The target is ribosomal protein S18-alanine N-acetyltransferase.

Target sequence: MAIQNPLPNLTFEPMRLCDLQEIIKIENECFEDPWSETYYALSLKRPRSSEHFYAARHENSIVGYIVFSILHEEAHILNLAVPVAYRRQGIAKYLLTSALKMIQAHDGREVFLEVAVSNLPAQYLYRQFGFRICGTRKNYYGRSKDAYVFRKGEEIHVV

Starting minibinder sequence: SNGNYNYSPVELIKIFRKFLKKVLKEMGKEKDYKAVEYFLDNRDTFKYMSPEKIEEKIKEHLQ

Predicted complex (target, then binder):
Amino acid sequence: MAIQNPLPNLTFEPMRLCDLQEIIKIENECFEDPWSETYYALSLKRPRSSEHFYAARHENSIVGYIVFSILHEEAHILNLAVPVAYRRQGIAKYLLTSALKMIQAHDGREVFLEVAVSNLPAQYLYRQFGFRICGTRKNYYGRSKDAYVFRKGEEIHVV
Amino acid sequence: SNGNYNYSPVELIKIFRKFLKKVLKEMGKEKDYKAVEYFLDNRDTFKYMSPEKIEEKIKEHLQ
């Protein structure tokens, strides 16, 4: 869900290994099928130029994070989390805005993500950013737990 | 391979996580680090493989 008055003085910085336990706590709070600690740890130890693990901070605390990839002109939002205590304070919007700016700066022209059909607040957020449904993946999150594929692209207009 | 597979990053992560759960149950939870490391080192290749071939390669590596 979007809010009008985001937390002030947020920073958008790469995740670090020292953040791991805080990240894993948030991951386990936010998702029924969380990514493993090992996955995060190894991804941070062995970074790839196409993969971006970023956190939002407020007063030295991680208040959310986003994982995205950029390869050629195509980008994917792979994970986006805000702990329950920090929701409705504009952090998800801040994370997405920040990631989309990086994607544009790296010549990303299409952005894709998957979101649960039941996750209406996230779908509203993504639609506000110009994402539109372009497909459905059956049973993506488990039996009868479908996902929409959302796409945001660059339009070329002929006048 | 040239077999028409070209998984997105999210699809590939989901395929791997499904197989990881199976592999750790069958071969032991101590294989977690080696399995994840192998996946991360080879994901650019795995995205072009069938799910069955990916599982086969992961299991072979963990032997």

All structures and outcomes here are computed rather than measured, with the effect of each swap inferred from the predicted interface.

Problem: What does p.Phe16Trp, in the binder's first helix, do to the starting design?

Solution: It ranks about the same, so Phe16 stays. Both rings only graze the target's Tyr39, and the larger one finds no new partner.

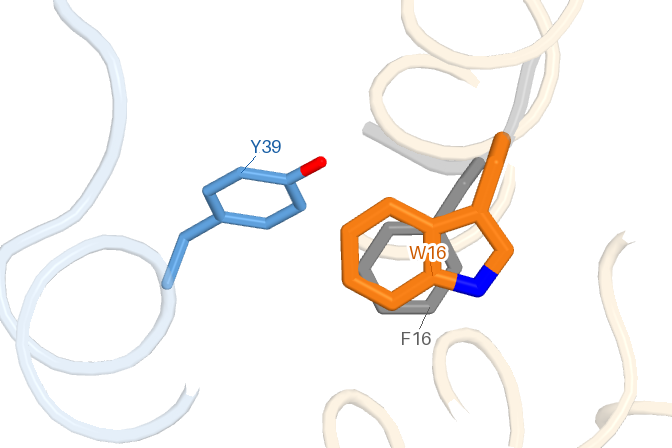
The p.Phe16Trp swap beside target Tyr39, with the old side chain in gray, the new one in orange and the target in blue. In every panel, a dashed line is a polar contact in that particular model; only those that persist from model to model count as bonds in the text.

Problem: How does another aromatic swap there, p.Phe16Tyr, fare?

Solution: It ranks far worse and is dropped. The binder can no longer be placed reliably on the target, so contacts cannot explain why. Since tryptophan is tolerated, the polar hydroxyl is a likelier cause than size.

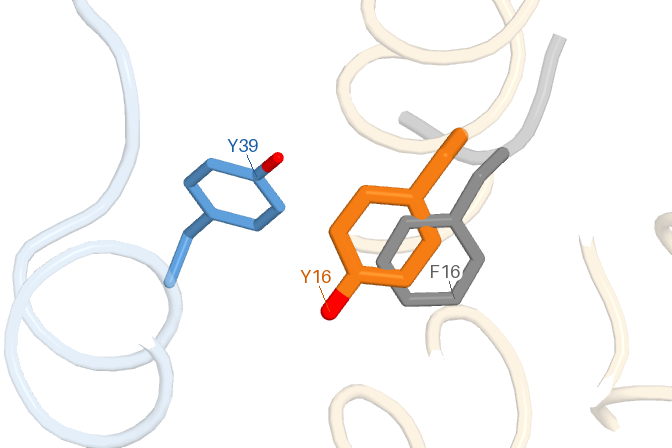
The p.Phe16Tyr swap beside target Tyr39.

Problem: What happens with p.Leu40Val, in the binder's second helix?

Solution: The swap is predicted to be harmful, and Leu40 stays. Leucine rests against target Tyr39 and Leu42 and makes a backbone hydrogen bond to Arg48, while the variant's position is uncertain. Valine is shorter and less suited to helices, and either could matter.

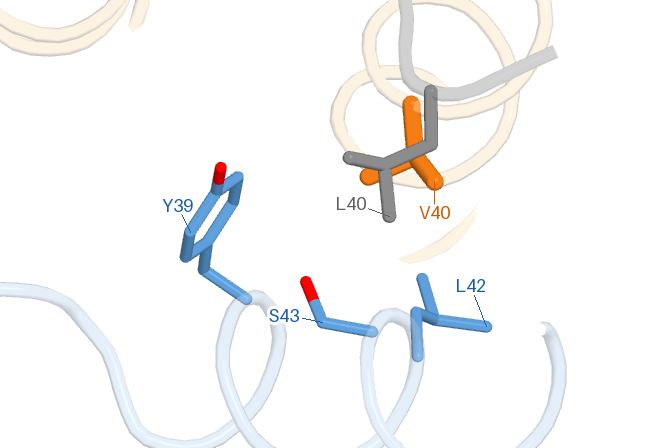
The p.Leu40Val swap with target Tyr39, Leu42 and Ser43.

Problem: What comes of lengthening an acid in the second helix with p.Asp32Glu?

Solution: The variant ranks better and becomes the best design so far. Binder Asp32 touches and hydrogen-bonds to target Thr38. Glu32 does the same and adds a hydrogen bond to target Ser36, probably because its extra methylene brings both hydroxyls within reach.

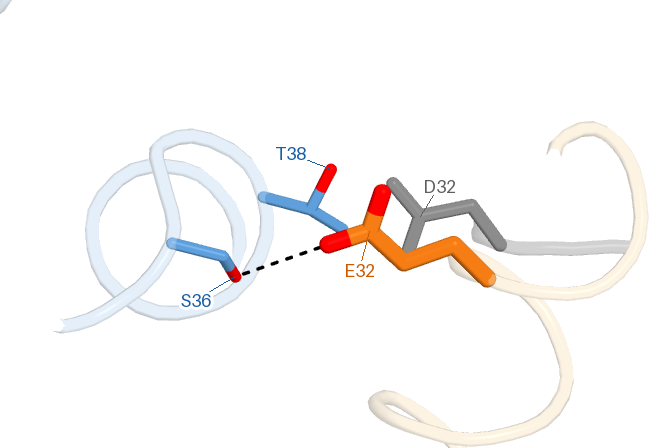
The p.Asp32Glu swap with target Ser36 and Thr38.

Problem: How does the first helix respond to p.Ile13Gly?

Solution: The design ranks worse, so Ile13 remains. Isoleucine sits against target Trp35 and Leu78, whereas glycine makes no lasting contact. The likely cost is lost hydrophobic packing, perhaps along with a floppier helix.

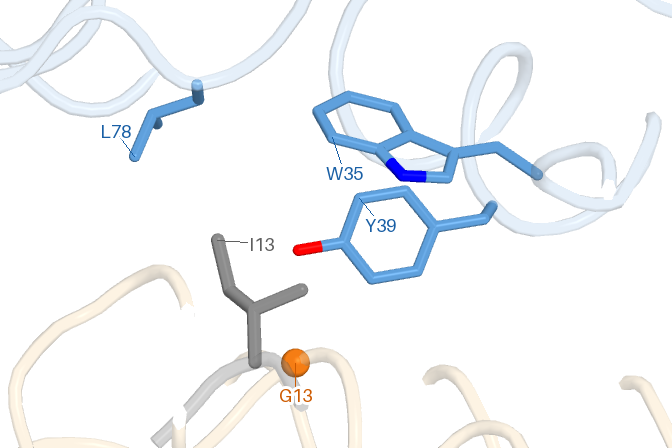
The p.Ile13Gly swap with target Trp35, Tyr39 and Leu78.

Problem: What is the effect of p.Arg43Asn, in the second helix?

Solution: It ranks far worse and is discarded. Binder Arg43 lies near the like charge of target Arg48, but it also touches target Glu51 and forms a salt bridge with it. With asparagine, no dependable arrangement of the complex emerges. This suggests that the long, positive side chain is worth any repulsion it brings.

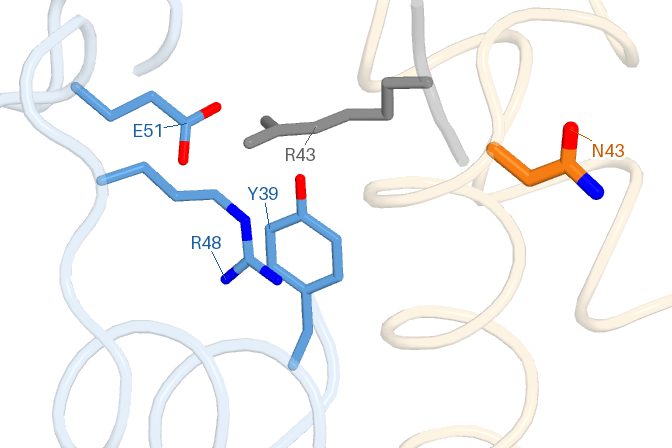
The p.Arg43Asn variant laid onto the earlier design's pose, with target Tyr39, Arg48 and Glu51.

Problem: Where does p.Lys14Ser, in the first helix, leave the design?

Solution: The swap is predicted to be harmless, but with no gain it is not kept. Binder Lys14 lies against target Tyr140 and Tyr141, while serine reaches only Tyr140. The salt bridge from binder Glu37 to target Arg46 also disappears, so neither lost contact seems essential here.

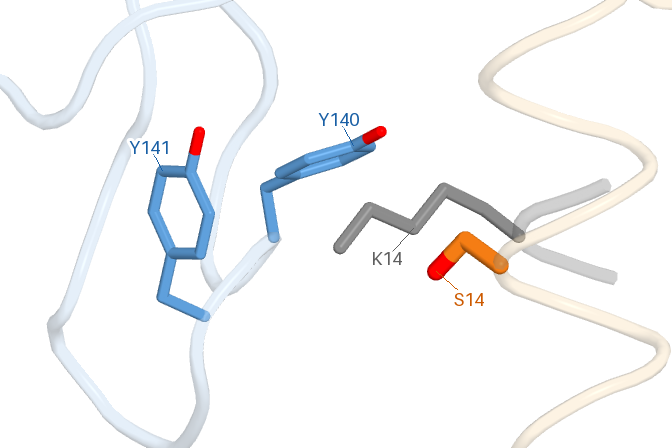
The p.Lys14Ser swap with target Tyr140 and Tyr141.

Problem: What if p.Pro9Glu joins p.Lys14Ser in the first helix?

Solution: The pair ranks worse, and neither is carried forward. Binder Pro9 touches target His76. Glu9 instead meets target Leu78 and hydrogen-bonds to Ser69, but comes close to the target's negative Glu51. Binder Ser14 only brushes target Tyr140. Because p.Lys14Ser alone is tolerated, suspicion falls on Glu9, through charge repulsion or the loss of proline's rigidity.

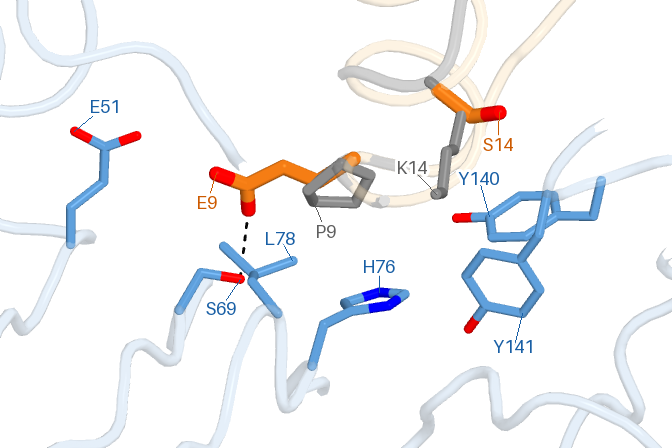
The p.Pro9Glu and p.Lys14Ser swaps with target Glu51, Ser69, His76, Leu78, Tyr140 and Tyr141.

Problem: What follows from trading a charge for a ring with p.Arg17Phe, in the first helix?

Solution: This swap is predicted to be helpful and is kept. Arg17 forms a salt bridge with target Asp33, hydrogen-bonds to the backbone of Asp33 and Pro34, and leans on Trp35. Phe17 settles against target Trp35, Ser36 and Tyr39, an aromatic patch that plausibly suits a ring better than a charge. Elsewhere, binder Ser8 gains a hydrogen bond to target Glu114 and binder Glu11 engages target Tyr140, while binder Ile13 loses touch with target Leu78.

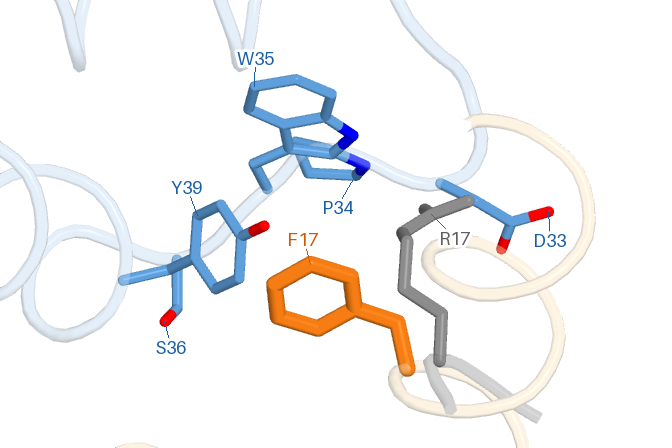
The p.Arg17Phe swap with target Asp33, Pro34, Trp35, Ser36 and Tyr39.

Problem: How do p.Pro9Asp and p.Lys21Gln, both in the first helix, fare together?

Solution: They rank far worse than the best design so far and are dropped. Asp9 exchanges proline's contact with target His76 for contact with Leu78 and a hydrogen bond to Ser69. Gln21 gives up lysine's salt bridge to target Asp33 and finds no stable partner. An acid at binder position 9 again accompanies a decline, but either swap could be responsible.

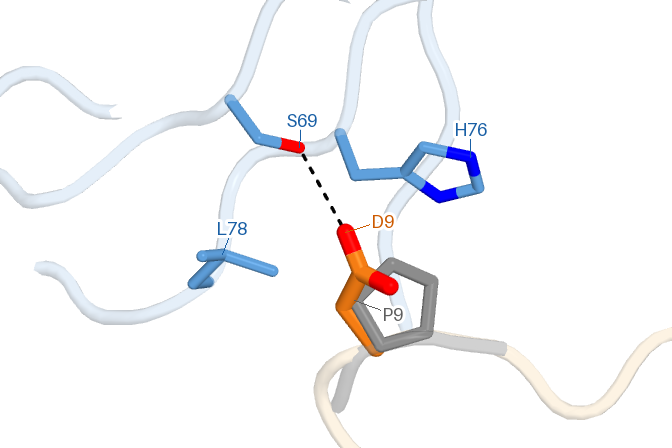
The p.Pro9Asp swap with target Ser69, His76 and Leu78.

Problem: What does p.Val36Tyr do in the second helix?

Solution: It ranks far worse, so Val36 stays. Valine nestles among target Thr38, Tyr39 and Leu42. Tyrosine keeps those neighbours and hydrogen-bonds to target Ser36, but binder Phe17 and Glu32 both lose their hold on that serine, and binder Lys21 loses its salt bridge to target Asp33. The large ring appears to crowd out other interactions.

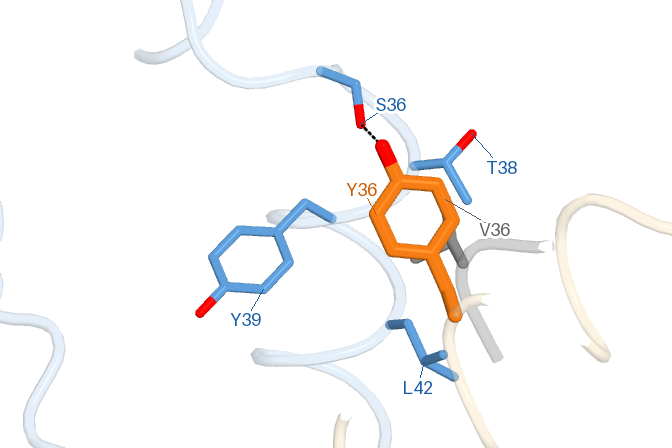
The p.Val36Tyr swap with target Ser36, Thr38, Tyr39 and Leu42.

Problem: What about a smaller side chain in the first helix, with p.Val10Ala?

Solution: The design ranks better, and Ala10 is carried forward. Valine presses on target Leu78, Glu114 and Tyr140, whereas alanine makes a backbone hydrogen bond to Tyr140. The smaller residue may let the backbone sit more favorably, and alanine also tends to stabilize helices.

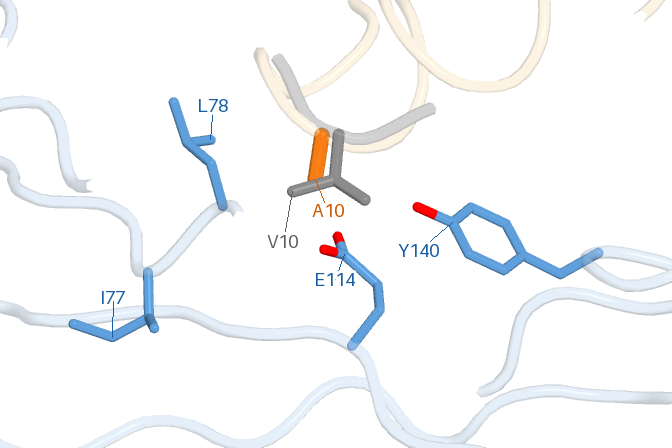
The p.Val10Ala swap with target Ile77, Leu78, Glu114 and Tyr140.

Problem: What happens when p.Glu11Gln in the first helix is paired with p.Tyr33Glu in the second?

Solution: Together they are predicted to be helpful, and both enter the best design so far. Binder Glu11 touches target Tyr140 and forms a salt bridge with Arg137, but sits near the target's negative Glu114. Neutral Gln11 holds Arg137 with a hydrogen bond, which may preserve the link while easing repulsion. Binder Glu33 touches target Leu42, as tyrosine does. Binder Leu40 also gains packing with target Arg48 and binder Asp41 a salt bridge to it, while binder Pro9 loses contact with target Leu78. Neither swap is tried alone, so the credit cannot be divided.

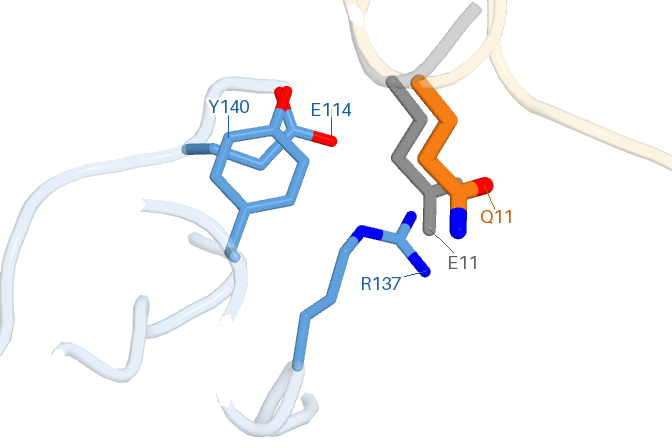
The p.Glu11Gln swap with target Glu114, Arg137 and Tyr140.

Problem: How does the second helix take p.Val36Phe together with p.Phe39Ser?

Solution: The variant ranks far worse, and both swaps are set aside. Phe36 keeps valine's partners and adds target Ser36, while Ser39 loses the contact that binder Phe39 makes with target Tyr39. Binder Lys14 also parts from target Tyr141, and binder Leu40 from target Leu42. Crowding at position 36 would fit the tyrosine trial, but the missing ring at 39 could matter as much.

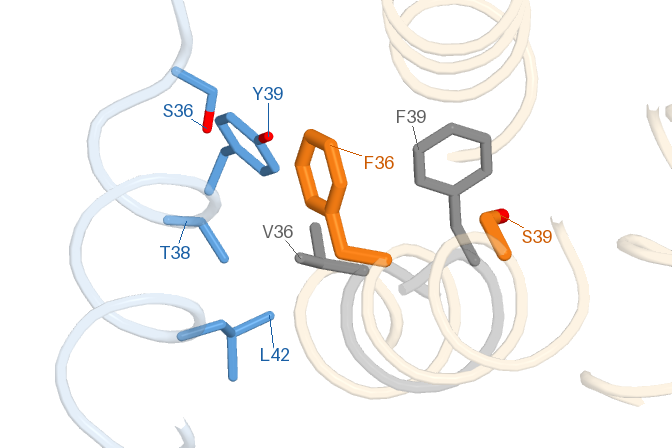
The p.Val36Phe and p.Phe39Ser swaps with target Ser36, Thr38, Tyr39 and Leu42.

Problem: What does a flexible side chain do in the first helix, with p.Phe16Met?

Solution: It is predicted to be harmful, and Phe16 remains. Methionine makes fuller contact with target Tyr39 than phenylalanine does, yet binder Phe39 loses that same partner. Hydrogen bonds from binder Ala10 to target Tyr140 and from binder Glu32 to target Ser36 vanish too. A largely nonpolar ring at position 16 may help hold other binder residues in place.

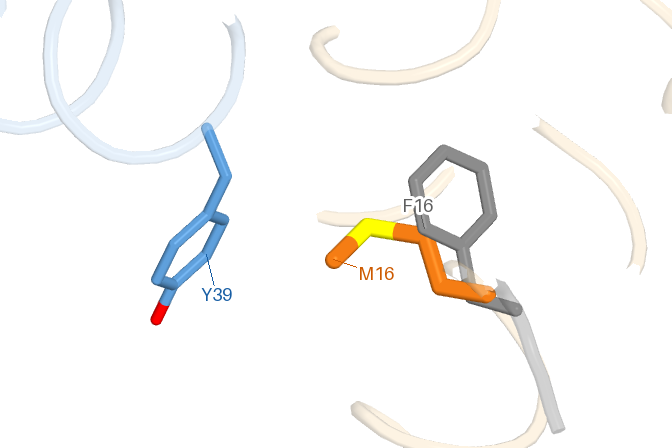
The p.Phe16Met swap beside target Tyr39.

Problem: How does p.Glu33Thr, in the second helix, compare with the best design so far?

Solution: The ranking is essentially unchanged, and Glu33 stays. Glutamate rests on target Leu42, while threonine only skims Thr38 and Leu42. Binder Glu37 picks up contact with that leucine, and binder Leu40 gains a backbone hydrogen bond to target Arg48, which may compensate.

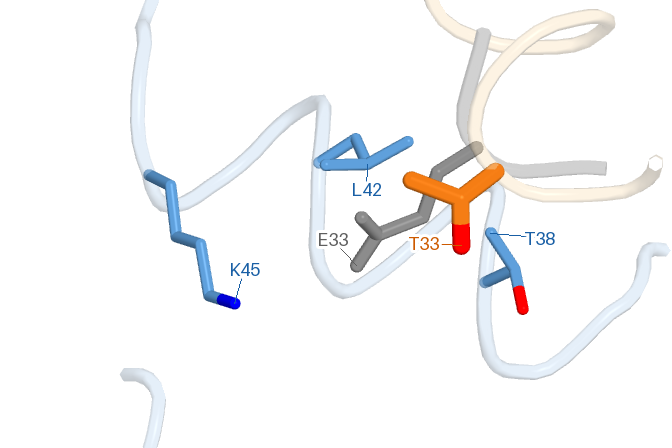
The p.Glu33Thr swap with target Thr38, Leu42 and Lys45.

The best design overall carries p.Val10Ala, p.Glu11Gln, p.Arg17Phe, p.Asp32Glu and p.Tyr33Glu. It ranks far better than the start, and its interface is predicted with confidence.

Final sequence: SNGNYNYSPAQLIKIFFKFLKKVLKEMGKEKEEKAVEYFLDNRDTFKYMSPEKIEEKIKEHLQ

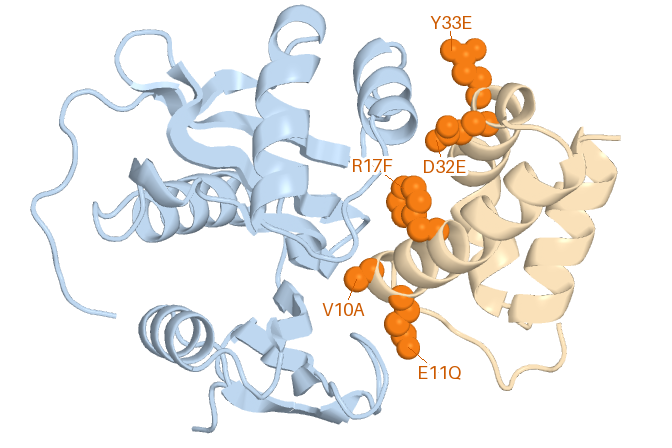
The whole final complex, with the target in pale blue, the binder in pale orange and side chains that differ from the start as orange spheres.

For this target, the predictions favor a hydrophobic centre in which binder Ile13, Phe17, Val36, Phe39 and Leu40 cover the target's Trp35, Tyr39 and Leu42. Around it, they favor glutamate at binder position 32 to reach target Ser36, arginine at 43 to pair with target Glu51, and a small alanine at 10 beside target Tyr140. Glutamine at 11, facing target Arg137, is supported only as part of a pair. Binder position 16 does best with phenylalanine or tryptophan, while 14 tolerates serine and 33 threonine.

The predictions disfavor shortening the binder's Ile13, Leu40 or Arg43, placing tyrosine or methionine at 16, and putting a bulky ring at 36. Acids in place of binder Pro9 also look unfavorable, although that evidence comes only from paired swaps.